# A nanobody against a tetratricopeptide repeat protein

The surface this nanobody covers is a patch of helices and loops on a tetratricopeptide repeat protein from Permianibacter aggregans, where acidic side chains mix with hydrophobic ones. None of these binders has been made or tested; structures and outcomes alike are computed.

Target: MMNRTIVFCALVFSTVSMANELDMEQFEGELESAFACDDARDNLIYQDAILLEREGDLASASELFCNLAAAGDDRAQFKYADFLQKNAKNRSAVVIASALANLSNQVYKSARKSQLIEALEQTLSDHEKDLRNSLFSKMVGVFSTGNRLDGNQYLSKKDLDKLRDKKRLFTGSRIKREDAKSLPLRGHGN

Starting nanobody: QVQLQESGGGLVQAGGSLTLSCAVSGLRLFRYAMGWFRQAPGKEREFVAAIRVWVGKTYYTDSVKGRFTISRDNAKNTVFLQMNSLKPEDTAVYYCAAVRAYSSRDYSDESTYDYWGQGTQVTVSS

Predicted structure:
């Protein structure tokens, strides 16, 4: 009856429809897990996460993006939302990514943020949109946004090399504030 | 550094009410479970109540169910313990504590918690 394409689409929609209600226990666990990242309160600067990402240490970069996102850095909120959706193993992670991407775009808007938001919107069911909206409201109550956490957006190559050397001993932790303070201050970035 | 500061303790008559507060600095409350423990003189510290702050799930020891309510105010980074129908056996030093929230943790186990306050005295007279 259905062609190959229609059968695939119908099977995908039927599977999603049969599991369209998120288990609230699973969603709550996934929400807590997504933001279980931070043990340190010092040395939260966006450039550290970017350095880790550029060096290919995506696990450490994503953990630092998570901490910066919770602290209100809109750039990190976007980066962490993108990480969550790319690594999503369930629908809860996609819903969380959508809420966080929307939050990231509240104060400093950009085309790249809007593209991620729209791409995620296209995949959400009506129930998932309701959960995303509820989560967004809770995020606004607990996260600020547009609070950019860096002392210096522009660092020399020498300063970046010095910072990377210190961070190679930084397994699952954050660079300490005193180490970050030793870097020369440069202009503000976004 | 993480600091947990209890307040609101004092002397109260049996049957009375009291609200304890735990103001938190150095962490973002939403990622945590917050617990209240109490220690009467000469006794081991015991679990009273806990809340997984973001998801809002609460846990109570049996002797306080229906009388005590744990709640939070994320904007103030503060957790509360509303204590009603107080009894002399509720007399203790009350401590707040914090640990990262995970669905699999036993929040009644004091050894789970990473951060502790200094305590506030609650005395319930007959």
């Amino acid at each position: 009856m259905m062609n190959r394409t229609i059968v695939f689409c119908a099977l995908v929609f039927s599977t999603v429809s049969m599991a369209n209600e998120l288990d609230m226990e699973q969603f709550e666990g996934e929400l807590e897990s997504a933001f279980a990242c931070d043990d340190a309160r010092d040395n939260l600067i966006y450039q550290d996460a970017i350095l880790l990402e550029r060096e290919g240490d995506l696990a450490s970069a994503s953990e630092l993006f998570c901490n910066l996102a919770a602290a209100g850095d809109d750039r990190a909120q976007f980066k962490y939302a993108d990480f969550l959706q790319k690594n999503a193993k369930n629908r809860s992670a996609v819903v969380i990514a959508s809420a966080l991407a929307n939050l990231s775009n509240q104060v400093y808007k950009s085309a790249r943020k809007s593209q991620l938001i729209e791409a995620l919107e296209q995949t959400l069911s009506d129930h998932e949109k309701d959960l995303r909206n509820s989560l967004f409201s809770k995020m606004v109550g607990v996260f600020s946004t547009g609070n950019r956490l860096d002392g210096n957006q522009y660092l020399s190559k020498k300063d970046l090399d010095k910072l990377r050397d210190k961070k190679r001993l930084f397994t699952g932790s954050r660079i300490k504030r005193e180490d970050a303070k030793s870097l020369p201050l440069r202009g503000h970035g976004n | 550094q993480v600091q947990l500061q209890e307040s609101g303790g004092g002397l109260v008559q049996a049957g009375g009410s009291l609200t304890l507060s735990c103001a938190v600095s150095g962490l973002r409350l939403f990622r945590y479970a917050m617990g209240w423990f109490r220690q009467a003189p000469g006794k081991e510290r015991e679990f009273v109540a806990a809340i997984r702050v973001w998801v809002g799930k609460t846990y109570y020891t049996d002797s306080v169910k229906g009388r005590f309510t744990i709640s939070r105010d994320n904007a103030k980074n503060t957790v509360f313990l509303q204590m009603n129908s107080l009894k002399p056996e509720d007399t203790a030093v009350y401590y707040c504590a914090a640990v990262r929230a995970y669905s699999s943790r036993d929040y009644s186990d004091e050894s789970t918690y990473d951060y502790w306050g200094q305590g506030t005295q609650v005395t319930v007279s007959s």

Numbering runs sequentially along each chain rather than following an antibody scheme. Every substitution is in the nanobody, and each mutant is compared with the parent, the best design so far.

1. Q: The starting design has no reliable pose, so its CDR3 residue Tyr102 has no contacts to assign. What's glycine in place of Tyr102 likely to do to binding? A: Likely enhance it, and this mutant becomes the parent. A pose emerges with Gly102 grazing target Glu32, suggesting the ring was in the way.

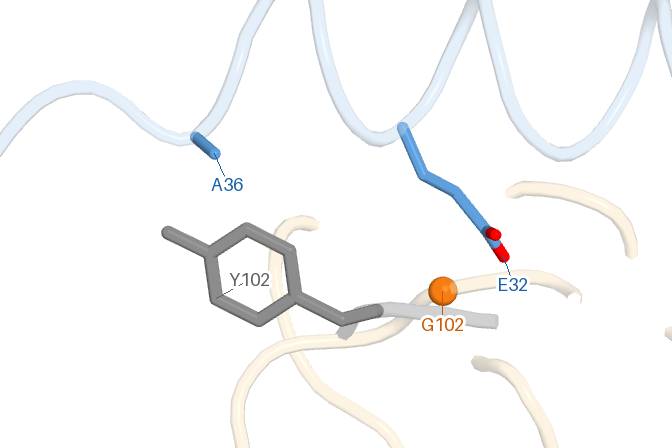
Glycine in place of Tyr102 near target Glu32 and Ala36, with the old side chain gray, the new residue orange and the target's residues blue. These views use one predicted model apiece and draw its polar contacts as dashes; the discussion ignores those that don't recur across predictions.

2. Q: Ser103 in CDR3 brushes target Gly29 and Glu32. Suppose someone swapped in arginine. Would that be an upgrade for binding? A: No, a predicted downgrade. The pose becomes uncertain, perhaps because this parent leaves little room for a long side chain here.

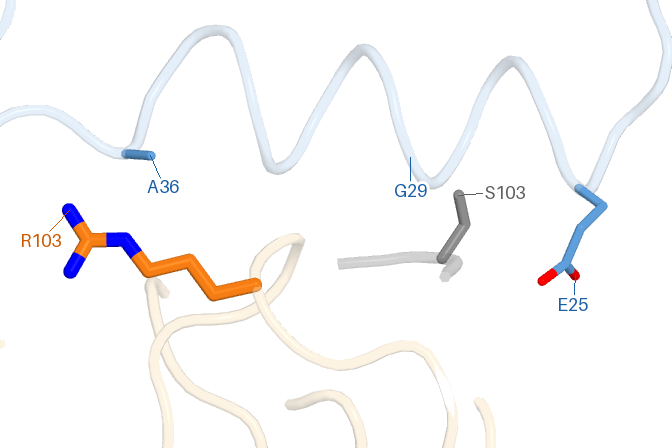
Arginine in place of Ser103, overlaid on the parent's pose by target Glu25, Gly29 and Ala36.

3. Q: Is binding gained or reduced with tyrosine in place of Ser103, which skims target Gly29 and Glu32? A: Sharply reduced, the prediction says. No dependable pose remains, and bulk may again be the trouble.

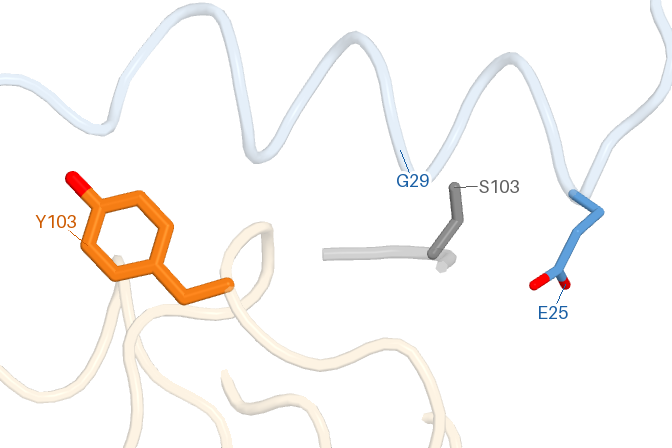
Tyrosine in place of Ser103, overlaid on the parent's pose by target Glu25 and Gly29.

4. Q: Arg28 in CDR1 rests against target Ala70. Hypothetically, would asparagine in place of Arg28 make binding worse or better? A: Much worse, as modelled. The mutant cannot be placed reliably; asparagine may be too short to reach Ala70.

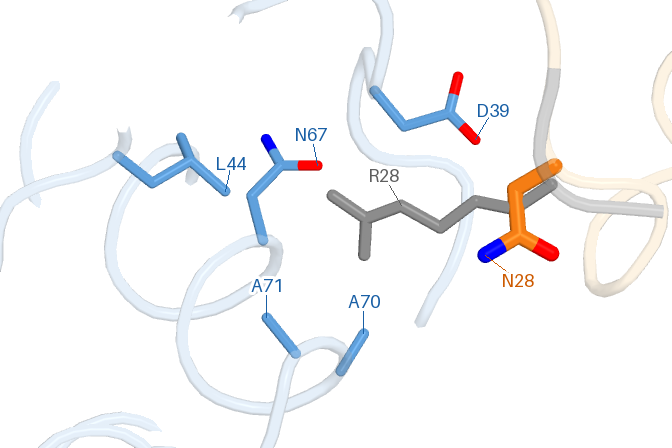
Asparagine in place of Arg28, overlaid on the parent's pose by target Asp39, Asn67 and Ala70.

5. Q: What's histidine in place of Arg28, the contact with target Ala70, likely to do to binding? A: Likely diminish it greatly. The pose is again uncertain. Like asparagine, histidine lacks arginine's reach and dependable positive charge, either of which could matter on this acidic surface.

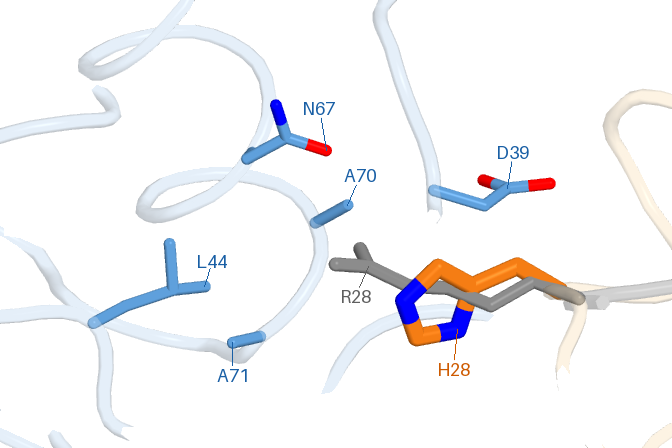
Histidine in place of Arg28, with target Asp39, Asn67 and Ala70.

6. Q: Arg100 in CDR3 lies against target Ala36, hydrogen-bonds to the backbone of Ala36 and Cys37, and forms a salt bridge with Asp39. Would swapping in leucine be an upgrade? A: Yes, a predicted upgrade, and the new parent. Leu100 keeps only the Ala36 contact, but the pose shifts and nanobody Trp54 now meets target Met139. Better hydrophobic packing apparently outweighs the lost polar bonds.

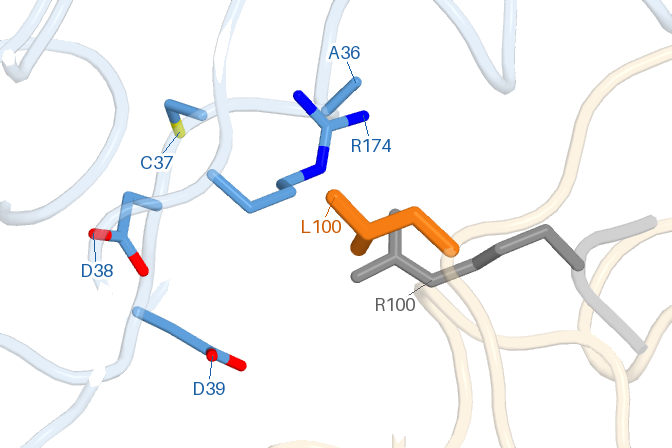
Leucine in place of Arg100, with target Ala36, Cys37 and Asp39.

7. Q: Arg31 in CDR1 hydrogen-bonds to the backbone of target Phe35 and Cys37, presses on Cys37 and Asp39, and pairs with Asp39's charge. Is binding gained or reduced with serine in place of Arg31? A: Greatly reduced, by prediction. No trustworthy pose survives, probably because serine has neither the length nor the charge for those contacts.

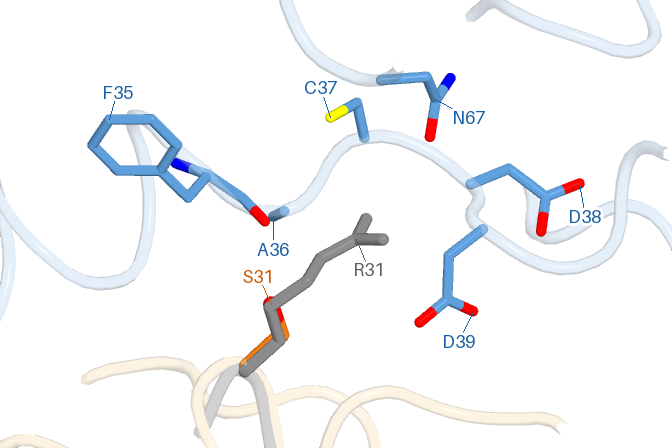
Serine in place of Arg31, overlaid on the parent's pose by target Phe35, Cys37 and Asp39.

8. Q: Arg105 in CDR3 sits near a like charge, target Arg174. Would tyrosine in place of Arg105 make binding worse or better? A: Far worse, as computed, with no reliable pose. Removing a repulsion might be expected to help, so the contacts don't explain this.

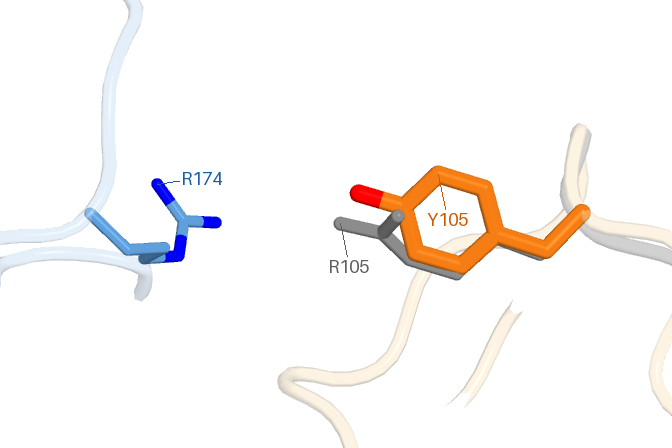
Tyrosine in place of Arg105, overlaid on the parent's pose by target Arg174.

9. Q: Gly102 just reaches target Glu32. What's isoleucine in place of Gly102 likely to do to binding? A: Likely diminish it severely. The pose is lost, suggesting that a branched side chain, like the original tyrosine, crowds the target helix.

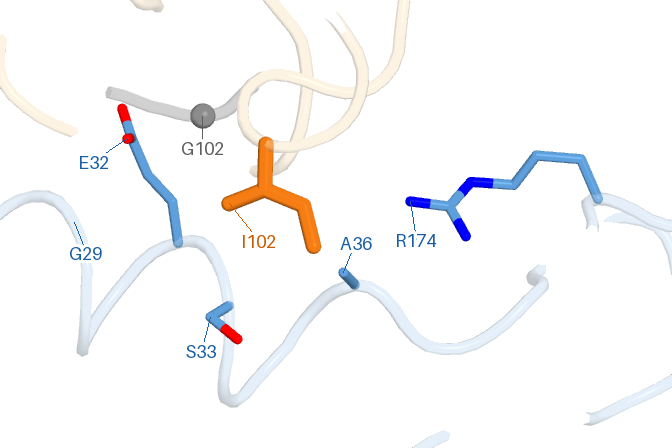
Isoleucine in place of Gly102, overlaid on the parent's pose by target Glu32, Ser33 and Ala36.

10. Q: Trp54 in CDR2 nestles among target Leu31, Phe35, Met139, Val142 and Phe143. Suppose someone swapped in asparagine. Would that be an upgrade? A: No, a large predicted downgrade. The mutant has no convincing pose, presumably because a small polar amide cannot cover this hydrophobic patch.

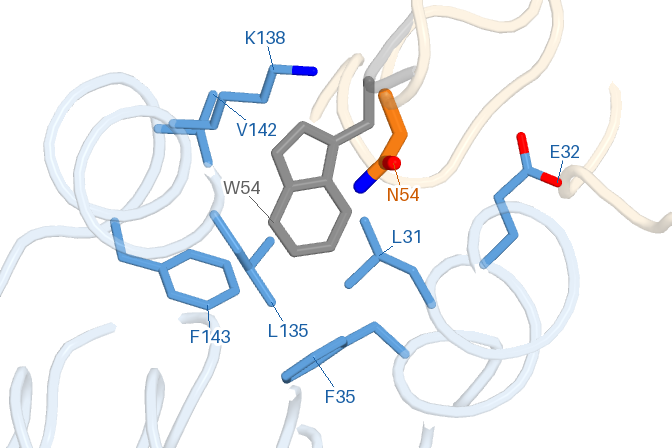
Asparagine in place of Trp54, overlaid on the parent's pose by target Leu31, Phe35, Val142 and Phe143.

11. Q: Arg52 in CDR2 forms a salt bridge with target Glu32. Is binding gained or reduced with tyrosine in place of Arg52? A: Heavily reduced in the model, and the pose becomes uncertain. Neutral tyrosine cannot balance the glutamate's charge, which is the likely cost.

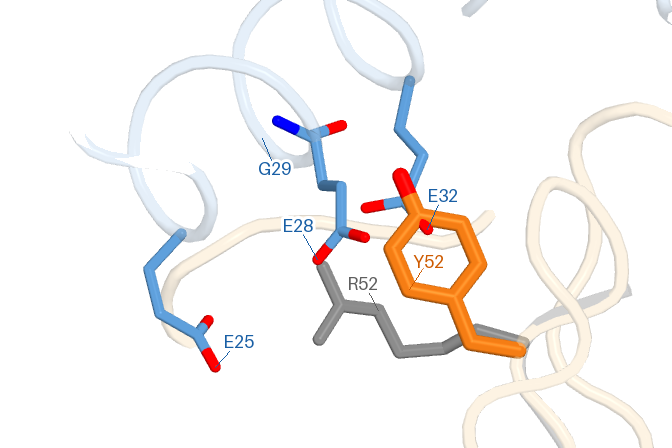
Tyrosine in place of Arg52, overlaid on the parent's pose by target Glu28 and Glu32.

12. Q: Leu100 leans on target Ala36. Hypothetically, would glutamine in place of Leu100 make binding worse or better? A: Predicted to be much worse, with no dependable pose. Glutamine may offer neither leucine's hydrophobic surface nor the salt bridge that arginine made.

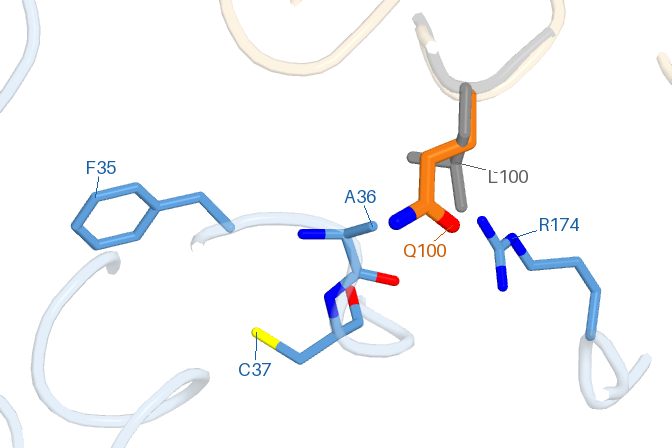
Glutamine in place of Leu100, overlaid on the parent's pose by target Phe35, Ala36 and Cys37.

13. Q: Tyr32 in CDR1 hydrogen-bonds to target Asp39. What's phenylalanine in place of Tyr32 likely to do to binding? A: Likely diminish it a great deal. No reliable pose remains. Only a hydroxyl has gone, which points to that hydrogen bond as important.

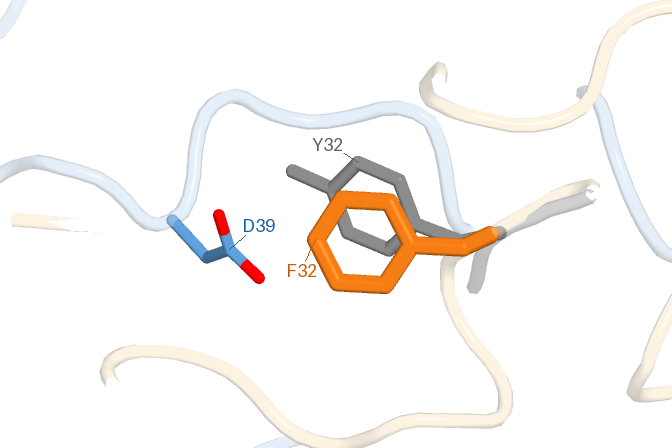
Phenylalanine in place of Tyr32, overlaid on the parent's pose by target Asp39.

14. Q: Arg31 bonds to the backbone of target Phe35 and Cys37 and forms a salt bridge with Asp39. Suppose someone swapped in lysine. Would that be an upgrade? A: Yes, a computed upgrade, and it is carried forward. In a shifted pose, Lys31 keeps the salt bridge and the Cys37 backbone bond, lies against Phe35 and Cys37, and adds a hydrogen bond to target Asn67. Unlike serine, lysine preserves reach and charge, and its smaller tip may fit better.

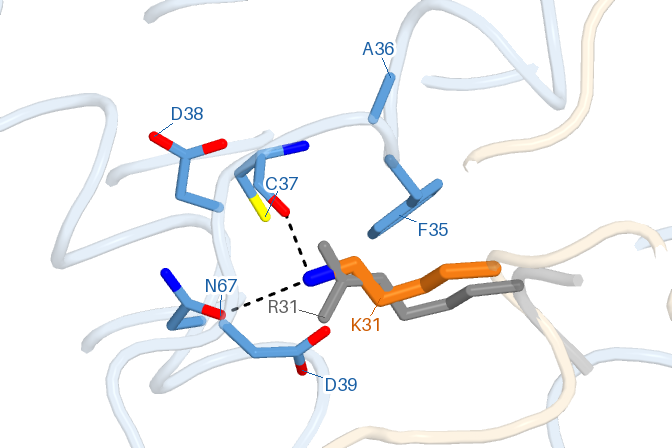
Lysine in place of Arg31, with target Phe35, Cys37, Asp39 and Asn67.

15. Q: Is binding gained or reduced with phenylalanine in place of Leu100, which touches target Ala36? A: Neither; predicted binding is about the same, so the parent stays. Phe100 also rests on Ala36, while nanobody Lys31 stops packing against target Cys37. Either hydrophobic side chain seems to serve.

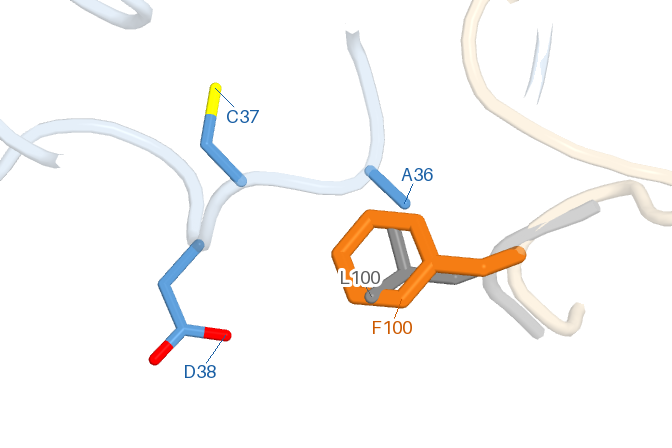
Phenylalanine in place of Leu100, with target Ala36, Cys37 and Asp38.

16. Q: Gly102 lightly touches target Glu32. Would proline in place of Gly102 make binding worse or better? A: Far worse, the model says. Yet Pro102 presses against target Glu32 and Ser33, and nanobody Arg28 and Lys31 gain packing on target Asp39. The added contacts don't explain the drop; proline may force an awkward shape on CDR3.

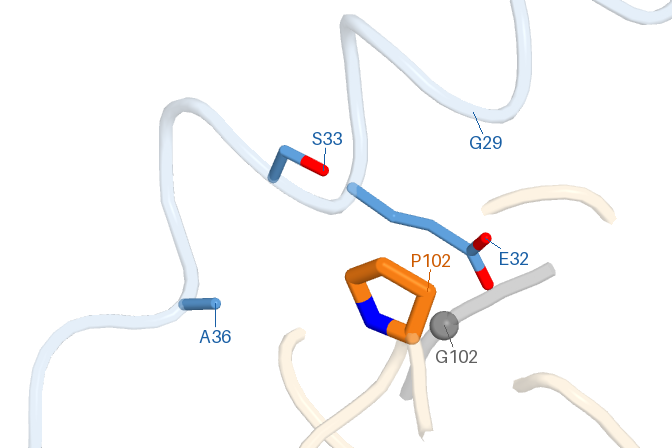
Proline in place of Gly102, with the parent overlaid on the new pose by target Glu32 and Ser33.

17. Q: Ser103 still grazes target Gly29 and Glu32, in a parent that now has Leu100 and Lys31. What's arginine in place of Ser103 likely to do to binding? A: Likely enhance it, and this mutant becomes the parent. Arg103 lies on target Ala36, hydrogen-bonds to its backbone and forms a salt bridge with Asp38. Nanobody Arg28 loses a salt bridge with target Asp39, and Lys31 its packing on target Cys37. The same substitution hurt in mutant 2, so the intervening pose shifts may have opened a path to Asp38.

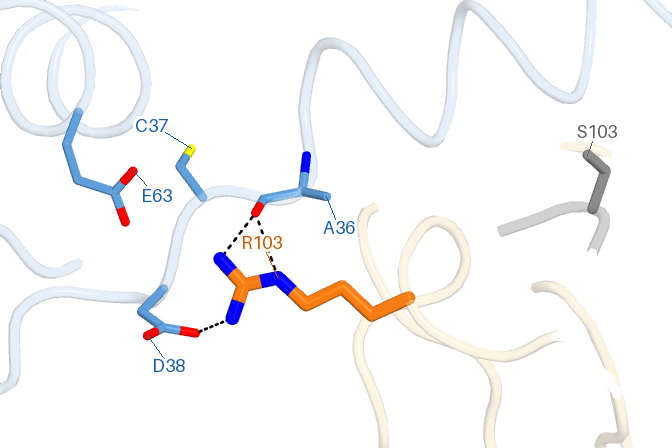
Arginine in place of Ser103, with the parent overlaid on the new pose by target Ala36 and Asp38.

18. Q: Gly102 now skims target Glu32, Ser33 and Ala36. Suppose someone swapped in arginine. Would that be an upgrade? A: No, a steep predicted downgrade. Arg102 contacts target Ser33 and Ala36, and nanobody Phe30 meets target Phe35, but the arginine finds no salt bridge. Every alternative to glycine tried here fares poorly, suggesting a need for space or backbone flexibility.

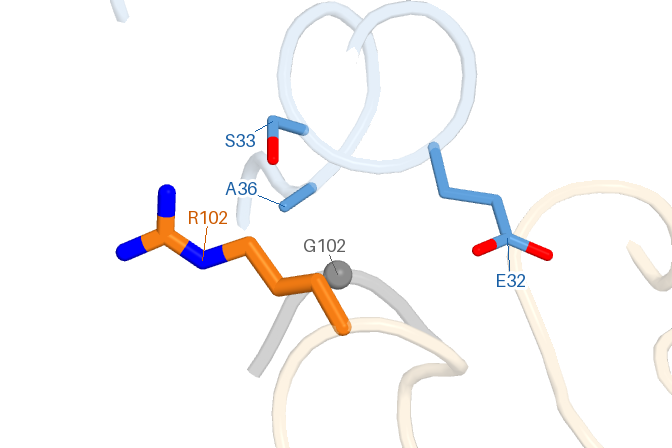
Arginine in place of Gly102, with target Glu32, Ser33 and Ala36.

The best design overall is mutant 17, which carries Lys31, Leu100, Gly102 and Arg103. It has a confidently modelled interface and is predicted to bind far better than the start.

Final nanobody: QVQLQESGGGLVQAGGSLTLSCAVSGLRLFKYAMGWFRQAPGKEREFVAAIRVWVGKTYYTDSVKGRFTISRDNAKNTVFLQMNSLKPEDTAVYYCAAVLAGRSRDYSDESTYDYWGQGTQVTVSS

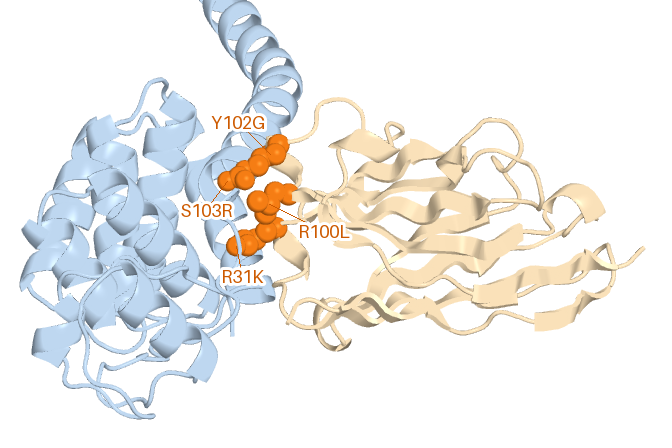
The final complex, with the target pale blue, the nanobody pale orange and the side chains that differ from the start as orange spheres.

So what does this target want? The predictions favor a large aromatic, nanobody Trp54, on the hydrophobic patch around target Phe35, Met139 and Phe143. They also favor long, positive side chains facing the acids: nanobody Lys31 at target Asp39, Arg52 at target Glu32 and, once positions 31 and 100 have changed, Arg103 at target Asp38. Nanobody Tyr32 should keep its hydroxyl for target Asp39, and position 100 does best with leucine or phenylalanine against target Ala36.

In the nanobody, the predictions argue against moving away from glycine at 102, putting short polar residues at 31 or 54, and using glutamine at 100. They also favor keeping Arg28, which rests on target Ala70 and Ala71, and Arg105, although its role is unexplained.